Interviewer: What is the target, and where does the binder sit?

Designer: It is a DUF192 domain-containing protein from an Acidobacteriota bacterium. The binder, a nanobody, sits against a patch of strands bordered by loops and part of a helix. All structures and outcomes here come from computation, not measurement.

Interviewer: The target sequence is: MELPPPSAFAPPPLYAINQTRQVFLATDVRKADGFFRRLCGLLATPAREFGFGHGLWIQPSRGVHMLGMRYPIDAVYVDEHNRVVHIEPQLQPWRLGAICKAAVSVLELPAGAVAATETQVGDEICFWCAAG

The starting nanobody is: QVQLVETGGGLVQAGGSLRLSCAASGSTSSIMGVGWFRQAPGKEREFVATINWSGSSTYYADSVKGRFTISRDNGKNMVYLQMHSLKPEDTAIYYCAAAVKLKGGGTEGEIYWGQGTQVTVSS

The two are predicted to dock like this:
């Protein structure tokens, strides 16, 4: 049994897993749950720091905006039962994503992640704060 | 509980090929995702590749896409990472990881890690 990773001053990463497809969606997910963090999203994050494996989970949210963004992303809208209810693939800079009444959060992923994992409306997503 | 053991690492010249293997044992029916990660000295562990249960869906980090192929053999509880066109930048300890669903829990699970296998790519 290995010892747990060294304690860091930053919170441990979250994992997003598509349970339906049994595949990792992201393995370094940051959560944005404060008003300003939800508003800003990825605005201060350069594209090179938001590659495959990374994610931003905005909670609560029913939609996403790309105002001020410099690169596209995939947006996955999730309801209170962790089911995908809407997807905005390749959502472009300076666009607004849909407002989805059923959504309680949005998972933002690098553009192309949804296609690569075959993630679809109706799939179940798990967000795990894994110990190891 | 799930145990993961990586093999197949070693020293290889730039442009060469290597195949890593990950053997899973224990409660393998509870695995909800598997993948390969790597960690170079002085850097954070990074995602490399993942594959779904059926093997139909694969997802790669941009730095390895087109050069690495992940595959699995469910009959033997094996996951593979075939690496081609290796570069010195690929030098790292490669880890297999599995997302495992906890029994009785609907949405909770754990990430299990292997001990890693060293890949060194010389120029």
């Amino acid at each position: 049994m290995e010892l747990p990773p060294p304690s860091a001053f930053a919170p441990p990463p979250l994992y997003a897993i598509n349970q339906t497809r049994q595949v990792f969606l992201a393995t370094d997910v940051r959560k944005a749950d404060g008003f300003f963090r939800r508003l800003c999203g990825l605005l201060a994050t350069p594209a090179r720091e938001f590659g495959f494996g990374h994610g931003l989970w905005i909670q609560p949210s029913r939609g996403v905006h790309m105002l001020g963004m410099r690169y596209p992303i995939d947006a996955v809208y999730v309801d209170e039962h962790n089911r995908v209810v809407h997807i905005e693939p390749q959502l472009q800079p300076w666009r607004l994503g849909a407002i989805c009444k059923a959504a309680v959060s949005v998972l933002e992923l690098p553009a192309g992640a949804v296609a690569a994992t075959e993630t679809q409306v109706g799939d179940e997503i798990c967000f795990w704060c894994a110990a190891g | 509980q799930v145990q993961l053991v990586e093999t197949g690492g070693g020293l290889v010249q730039a442009g060469g090929s290597l195949r890593l293997s990950c053997a899973a044992s224990g409660s393998t029916s509870s695995i909800m995702g598997v993948g390969w990660f790597r960690q170079a000295p002085g850097k954070e562990r990074e995602f490399v590749a993942t594959i779904n249960w059926s093997g139909s869906s694969t997802y790669y980090a941009d730095s390895v896409k087109g050069r690495f192929t992940i595959s699995r053999d469910n009959g033997k509880n094996m996951v593979y990472l075939q690496m081609h066109s290796l570069k010195p930048e690929d030098t790292a300890i490669y880890y297999c990881a599995a997302a495992v669903k906890l029994k009785g829990g609907g949405t909770e699970g754990e990430i299990y890690w292997g001990q890693g296998t060293q890949v060194t790519v010389s120029s």

How do they meet?

Designer: Numbering runs sequentially along each chain, not by an antibody scheme. The nanobody's three binding loops, CDR1 to CDR3, cover the target's strand from Gln22 to Leu25 and nearby residues such as Trp128. Its framework residues Phe37 and Phe47 meet target Thr27 and Gly53.

Interviewer: The first round puts Thr50Tyr in the binder's CDR2. What happens?

Designer: Predicted binding is much weaker. Thr50 rests against target Val23 and Phe24, and a large aromatic ring may not fit there. The variant has no reliable placement on the target, so that is an inference. The starting design remains the current lead.

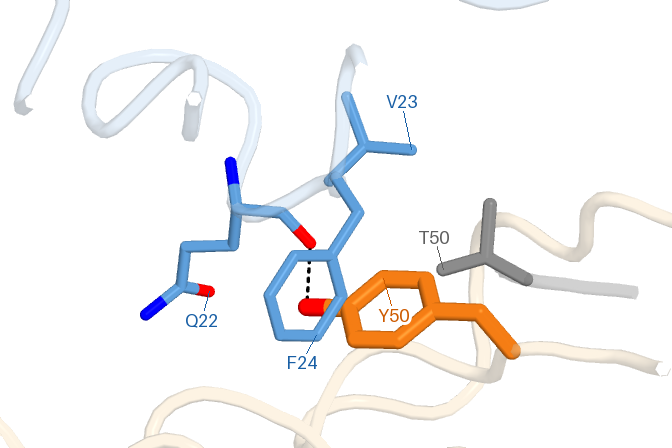
Thr50Tyr, with the old side chain gray, the new one orange, and target Gln22, Val23 and Phe24 blue. Dashes in these pictures mark polar contacts in a single prediction; some don't hold up in repeat predictions, and the text doesn't count them.

Interviewer: What about Tyr59Glu, also in CDR2?

Designer: The predicted effect is strongly negative. Tyr59 hydrogen-bonds to the backbone of target Leu25 and lies against Leu25, Phe52, Ala113, Ala116 and Thr117. Glutamate's contacts are uncertain, but a charge probably suits this largely nonpolar patch poorly.

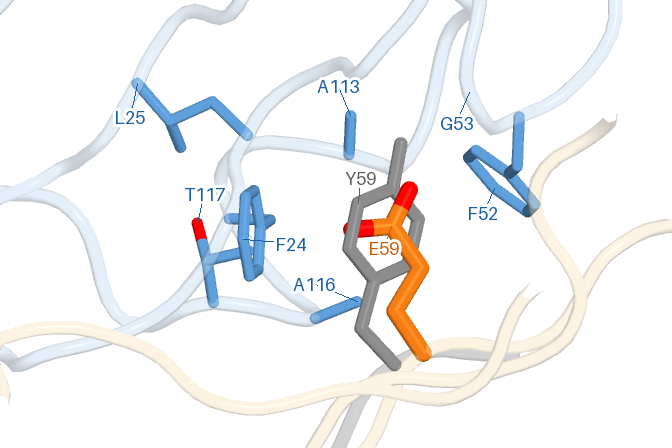
Tyr59Glu with target Leu25, Phe52, Ala113, Ala116 and Thr117.

Interviewer: And Ile111Val in CDR3?

Designer: It is predicted to diminish binding sharply. Ile111 contacts the target's Tyr15 and Phe24. Valine is one carbon shorter and may reach those rings less well, though there is no dependable structure to show it.

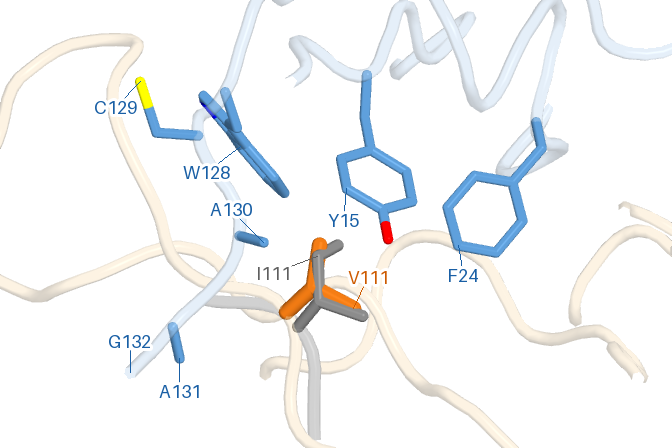
Ile111Val with target Tyr15, Phe24 and Trp128.

Interviewer: The next round combines Gly33Leu in CDR1 with Ala98Lys, Ala99Trp and Glu108Val in CDR3. How does it fare?

Designer: The set is computed to be highly unfavorable. Ala99 nestles among target Ile17, Phe24 and Trp128, while the other three original residues only graze the target. The new arrangement is unclear. Crowding is plausible, but no single mutation can be blamed.

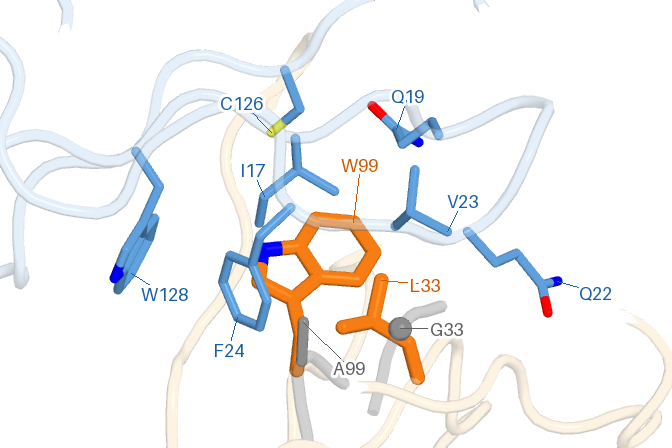
Ala99Trp and Gly33Leu with target Ile17, Gln22, Phe24 and Trp128.

Interviewer: What does Thr50Asp do?

Designer: Predicted binding is far weaker, and the complex is uncertain. Aspartate is close to threonine in size, so the likely cost is placing a charge beside target Val23 and Phe24 while losing a methyl group.

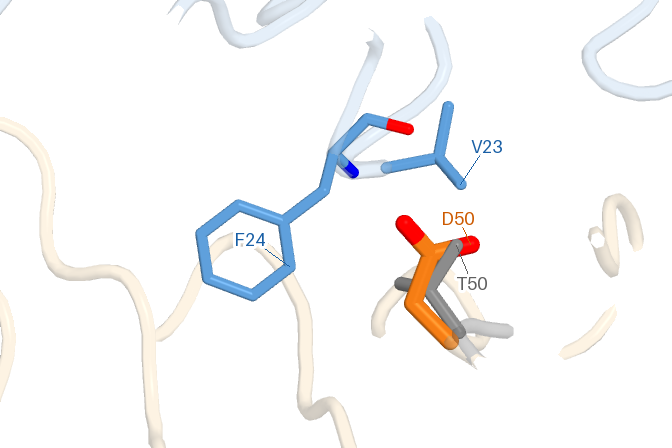
Thr50Asp, laid onto the earlier design's pose, with target Val23 and Phe24.

Interviewer: And Asn52Arg in CDR2?

Designer: Its predicted effect is negative. Asn52 leans on target Val23. Long, charged arginine may be hard to accommodate there, although its position cannot be established.

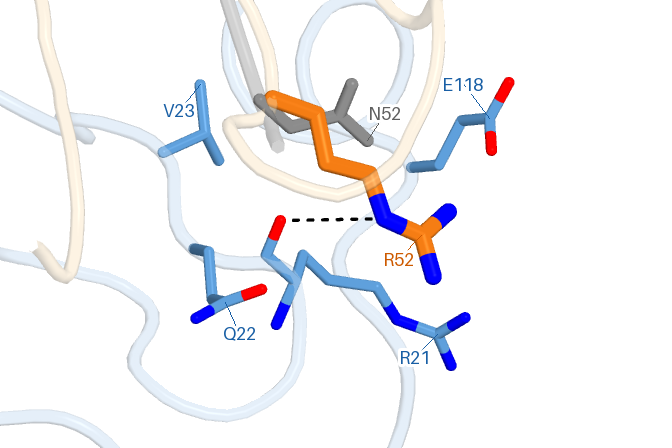
Asn52Arg with target Arg21, Gln22, Val23 and Glu118.

Interviewer: How about Ser56Asp in the same loop?

Designer: That mutation is predicted to diminish binding greatly. Ser56 only brushes target Glu118, so lost contact explains little. Repulsion between two acidic side chains is possible, but no trustworthy placement confirms it.

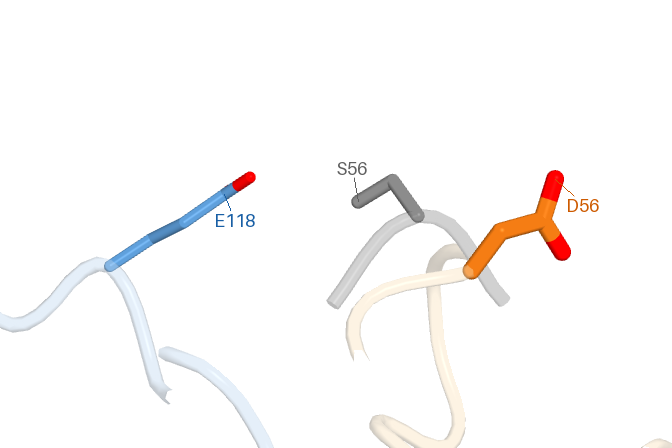
Ser56Asp with target Glu118.

Interviewer: What comes of Ala99Ile in CDR3?

Designer: It is computed to be very unfavorable. Alanine's methyl group fits among target Ile17, Phe24 and Trp128. Branched isoleucine may need more room, though the variant's geometry is unresolved.

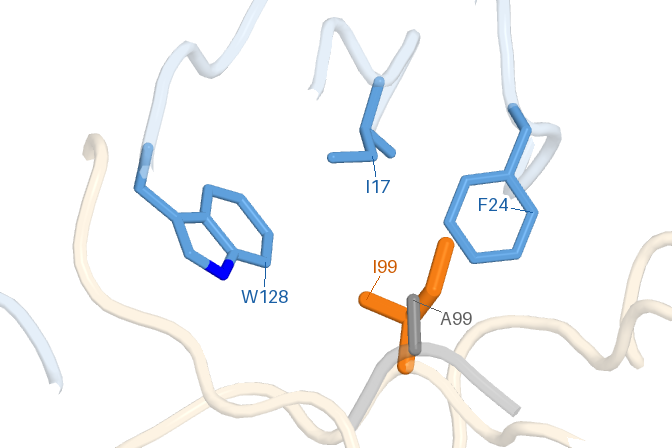
Ala99Ile with target Ile17, Phe24 and Trp128.

Interviewer: And Glu108Asn, further along CDR3?

Designer: Predicted binding is weaker. The mutation removes a negative charge, but both residues make only glancing contact with target Trp128, so the contacts do not explain the result.

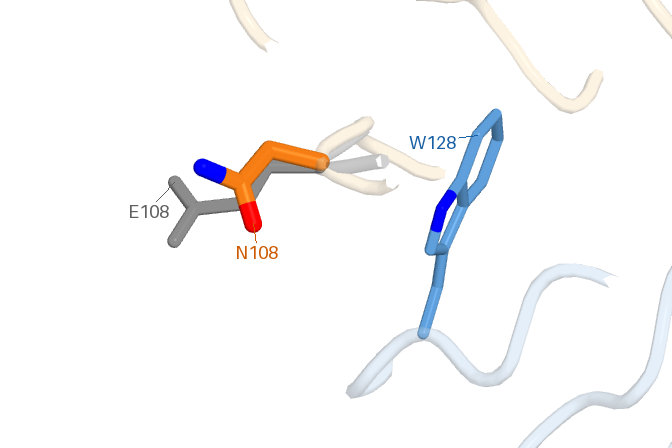
Glu108Asn with target Trp128.

Interviewer: What about Asn52Gly in CDR2 together with Lys101Leu, Leu102Ser and Gly109Leu in CDR3?

Designer: The predicted effect is strongly negative. Beforehand, Asn52 meets target Val23, Lys101 skims target Gln19 and Trp128, Gly109 skims Trp128, and Leu102 has no consistent partner. Afterward, the binder cannot be placed reliably. Lost contact or altered loop shapes could contribute, but the mutations cannot be separated.

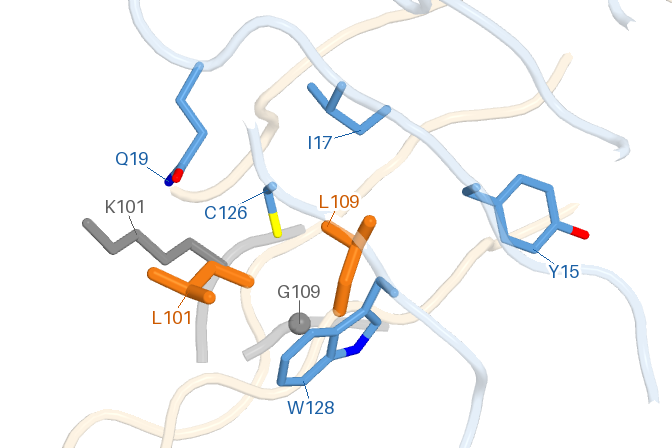
Gly109Leu and Lys101Leu with target Ile17, Gln19, Cys126 and Trp128.

Interviewer: What does Tyr59Leu do in CDR2?

Designer: It is predicted to boost binding, and it replaces the starting design as the current lead. Leucine keeps contact with target Phe52 and Ala113 but gives up tyrosine's other contacts, including the hydrogen bond to Leu25. Binder Thr50 also loses target Val23. Those losses do not explain a gain, but a compact hydrophobic side chain may suit this patch better than either tyrosine or charged glutamate.

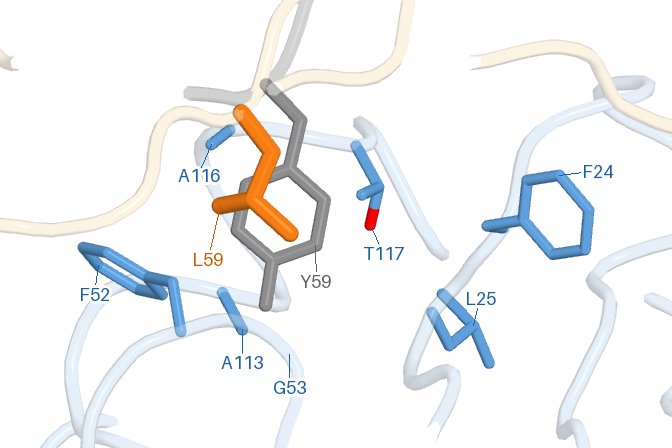
Tyr59Leu with target Leu25, Phe52, Ala113, Ala116 and Thr117.

Interviewer: On that lead, what follows from Trp53Val and Ser57Ile in CDR2, plus Gly109Tyr and Ile111Met in CDR3?

Designer: Predicted binding is stronger, so all four join Leu59 in the current lead. Val53 keeps tryptophan's contact with target Gln22 and adds a hydrogen bond between their backbones. Ile57 loses the hydrogen bond that serine makes to target Glu118 in the previous lead, but still touches Thr117 and Glu118 and now reaches nonpolar Val23.

Where Gly109 hardly meets the target, Tyr109 lies against Ile17, Gln19, Cys126 and Trp128 and hydrogen-bonds to Gln19. Met111 retains target Tyr15 and Phe24 and adds Trp128. In CDR1, binder Ile31 and Met32 lose backbone hydrogen bonds to target Gln22 and Val23, and Met32 leaves Trp128. Better coverage of nonpolar surface plausibly outweighs those losses, but no one mutation can take the credit.

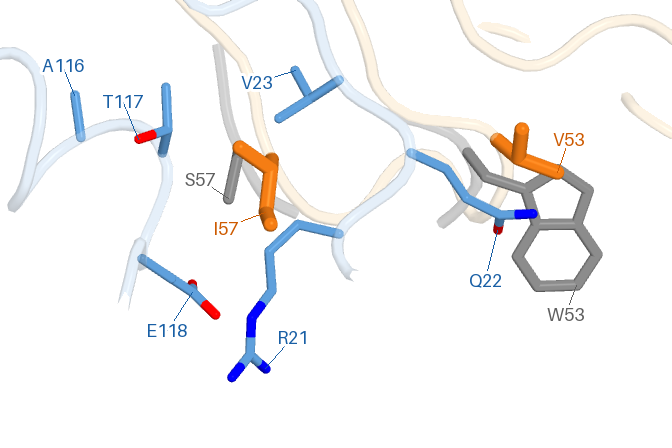
Ser57Ile and Trp53Val with target Gln22, Val23, Thr117 and Glu118.

Interviewer: How does Ile57Pro compare with the current lead?

Designer: It is computed to be unfavorable, so isoleucine stays. Proline keeps target Thr117 and Glu118 but loses Val23, and the backbone hydrogen bond between binder Val53 and target Gln22 disappears. Proline's rigid ring may both shorten the reach and reshape the loop.

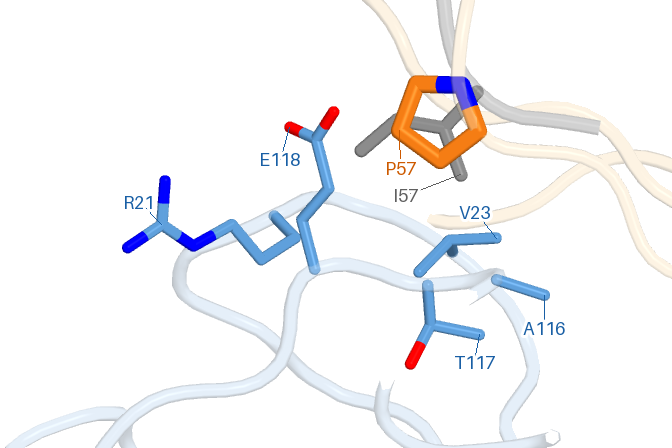
Ile57Pro with target Val23, Thr117 and Glu118.

Interviewer: And Ala99Ile, this time on the current lead?

Designer: Predicted binding is again much weaker. Isoleucine keeps target Phe24 and Trp128 and adds Ile17, while binder Asn52 gains target Gln22. However, binder Tyr109 loses Ile17, and Val53 loses its backbone hydrogen bond to Gln22. The extra bulk seems to displace other parts of the interface.

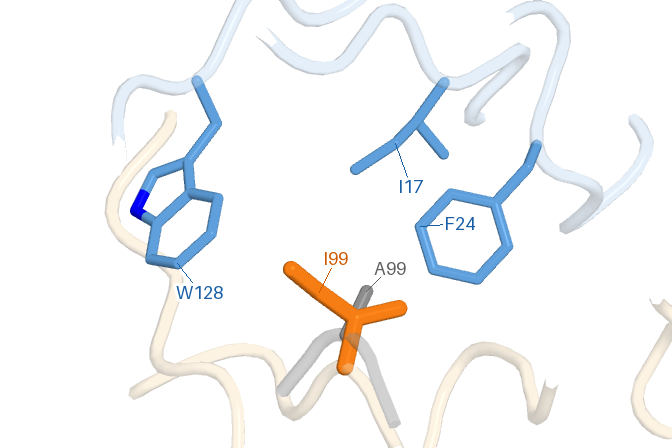
Ala99Ile with target Ile17, Phe24 and Trp128.

Interviewer: What about Gly33Arg in CDR1?

Designer: It is predicted to diminish binding severely, leaving the current lead unchanged. Gly33 lightly touches target Ile17, Gln22 and Phe24. There may be no room for a long, charged side chain, although how this variant sits is uncertain.

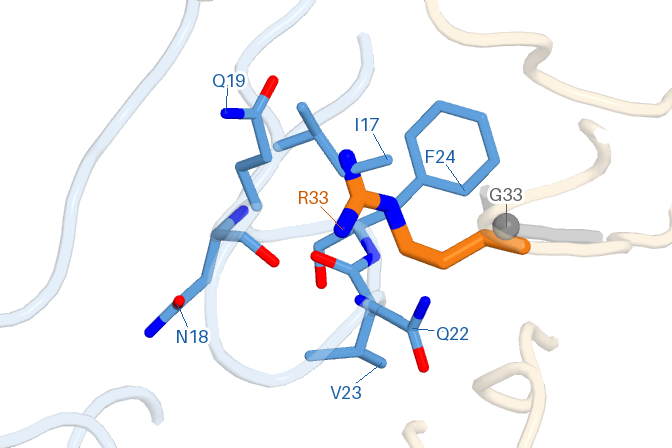
Gly33Arg, laid onto the earlier design's pose, with target Ile17, Gln22 and Phe24.

Interviewer: Which design comes out best overall?

Designer: The one carrying Trp53Val, Ser57Ile, Tyr59Leu, Gly109Tyr and Ile111Met. Its predicted binding is far stronger than the starting design's, and its interface is modelled with confidence.

Its sequence is: QVQLVETGGGLVQAGGSLRLSCAASGSTSSIMGVGWFRQAPGKEREFVATINVSGSITLYADSVKGRFTISRDNGKNMVYLQMHSLKPEDTAIYYCAAAVKLKGGGTEYEMYWGQGTQVTVSS

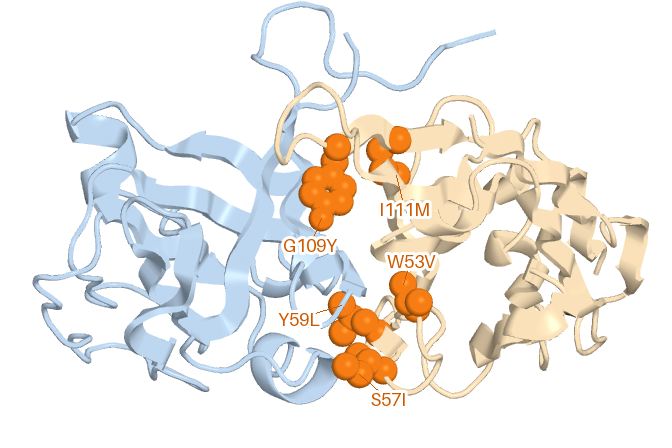
The final complex, with the target pale blue, the binder pale orange, and side chains that differ from the start as orange spheres.

Interviewer: So what does this target want from a binder?

Designer: The predictions favor nonpolar side chains sized to their places. In CDR2, that means leucine at 59 against target Phe52, isoleucine at 57 reaching Val23, and valine at 53, its backbone paired with Gln22. In CDR3, they favor tyrosine at 109 across target Ile17, Gln19, Cys126 and Trp128, and a long hydrophobic residue at 111 against Tyr15, Phe24 and Trp128. The gains at 53, 57, 109 and 111 are supported only as a group. Framework Phe37 and Phe47 keep their contacts, but no round tests them.

They also favor keeping the binder's small Gly33, Thr50 and Ala99 near target Phe24, along with Asn52, Ser56 and Glu108. They disfavor bulk at binder positions 33, 50 and 99, negative charge at 50, 56 and 59, arginine at 52, proline at 57, and a shorter side chain at 111.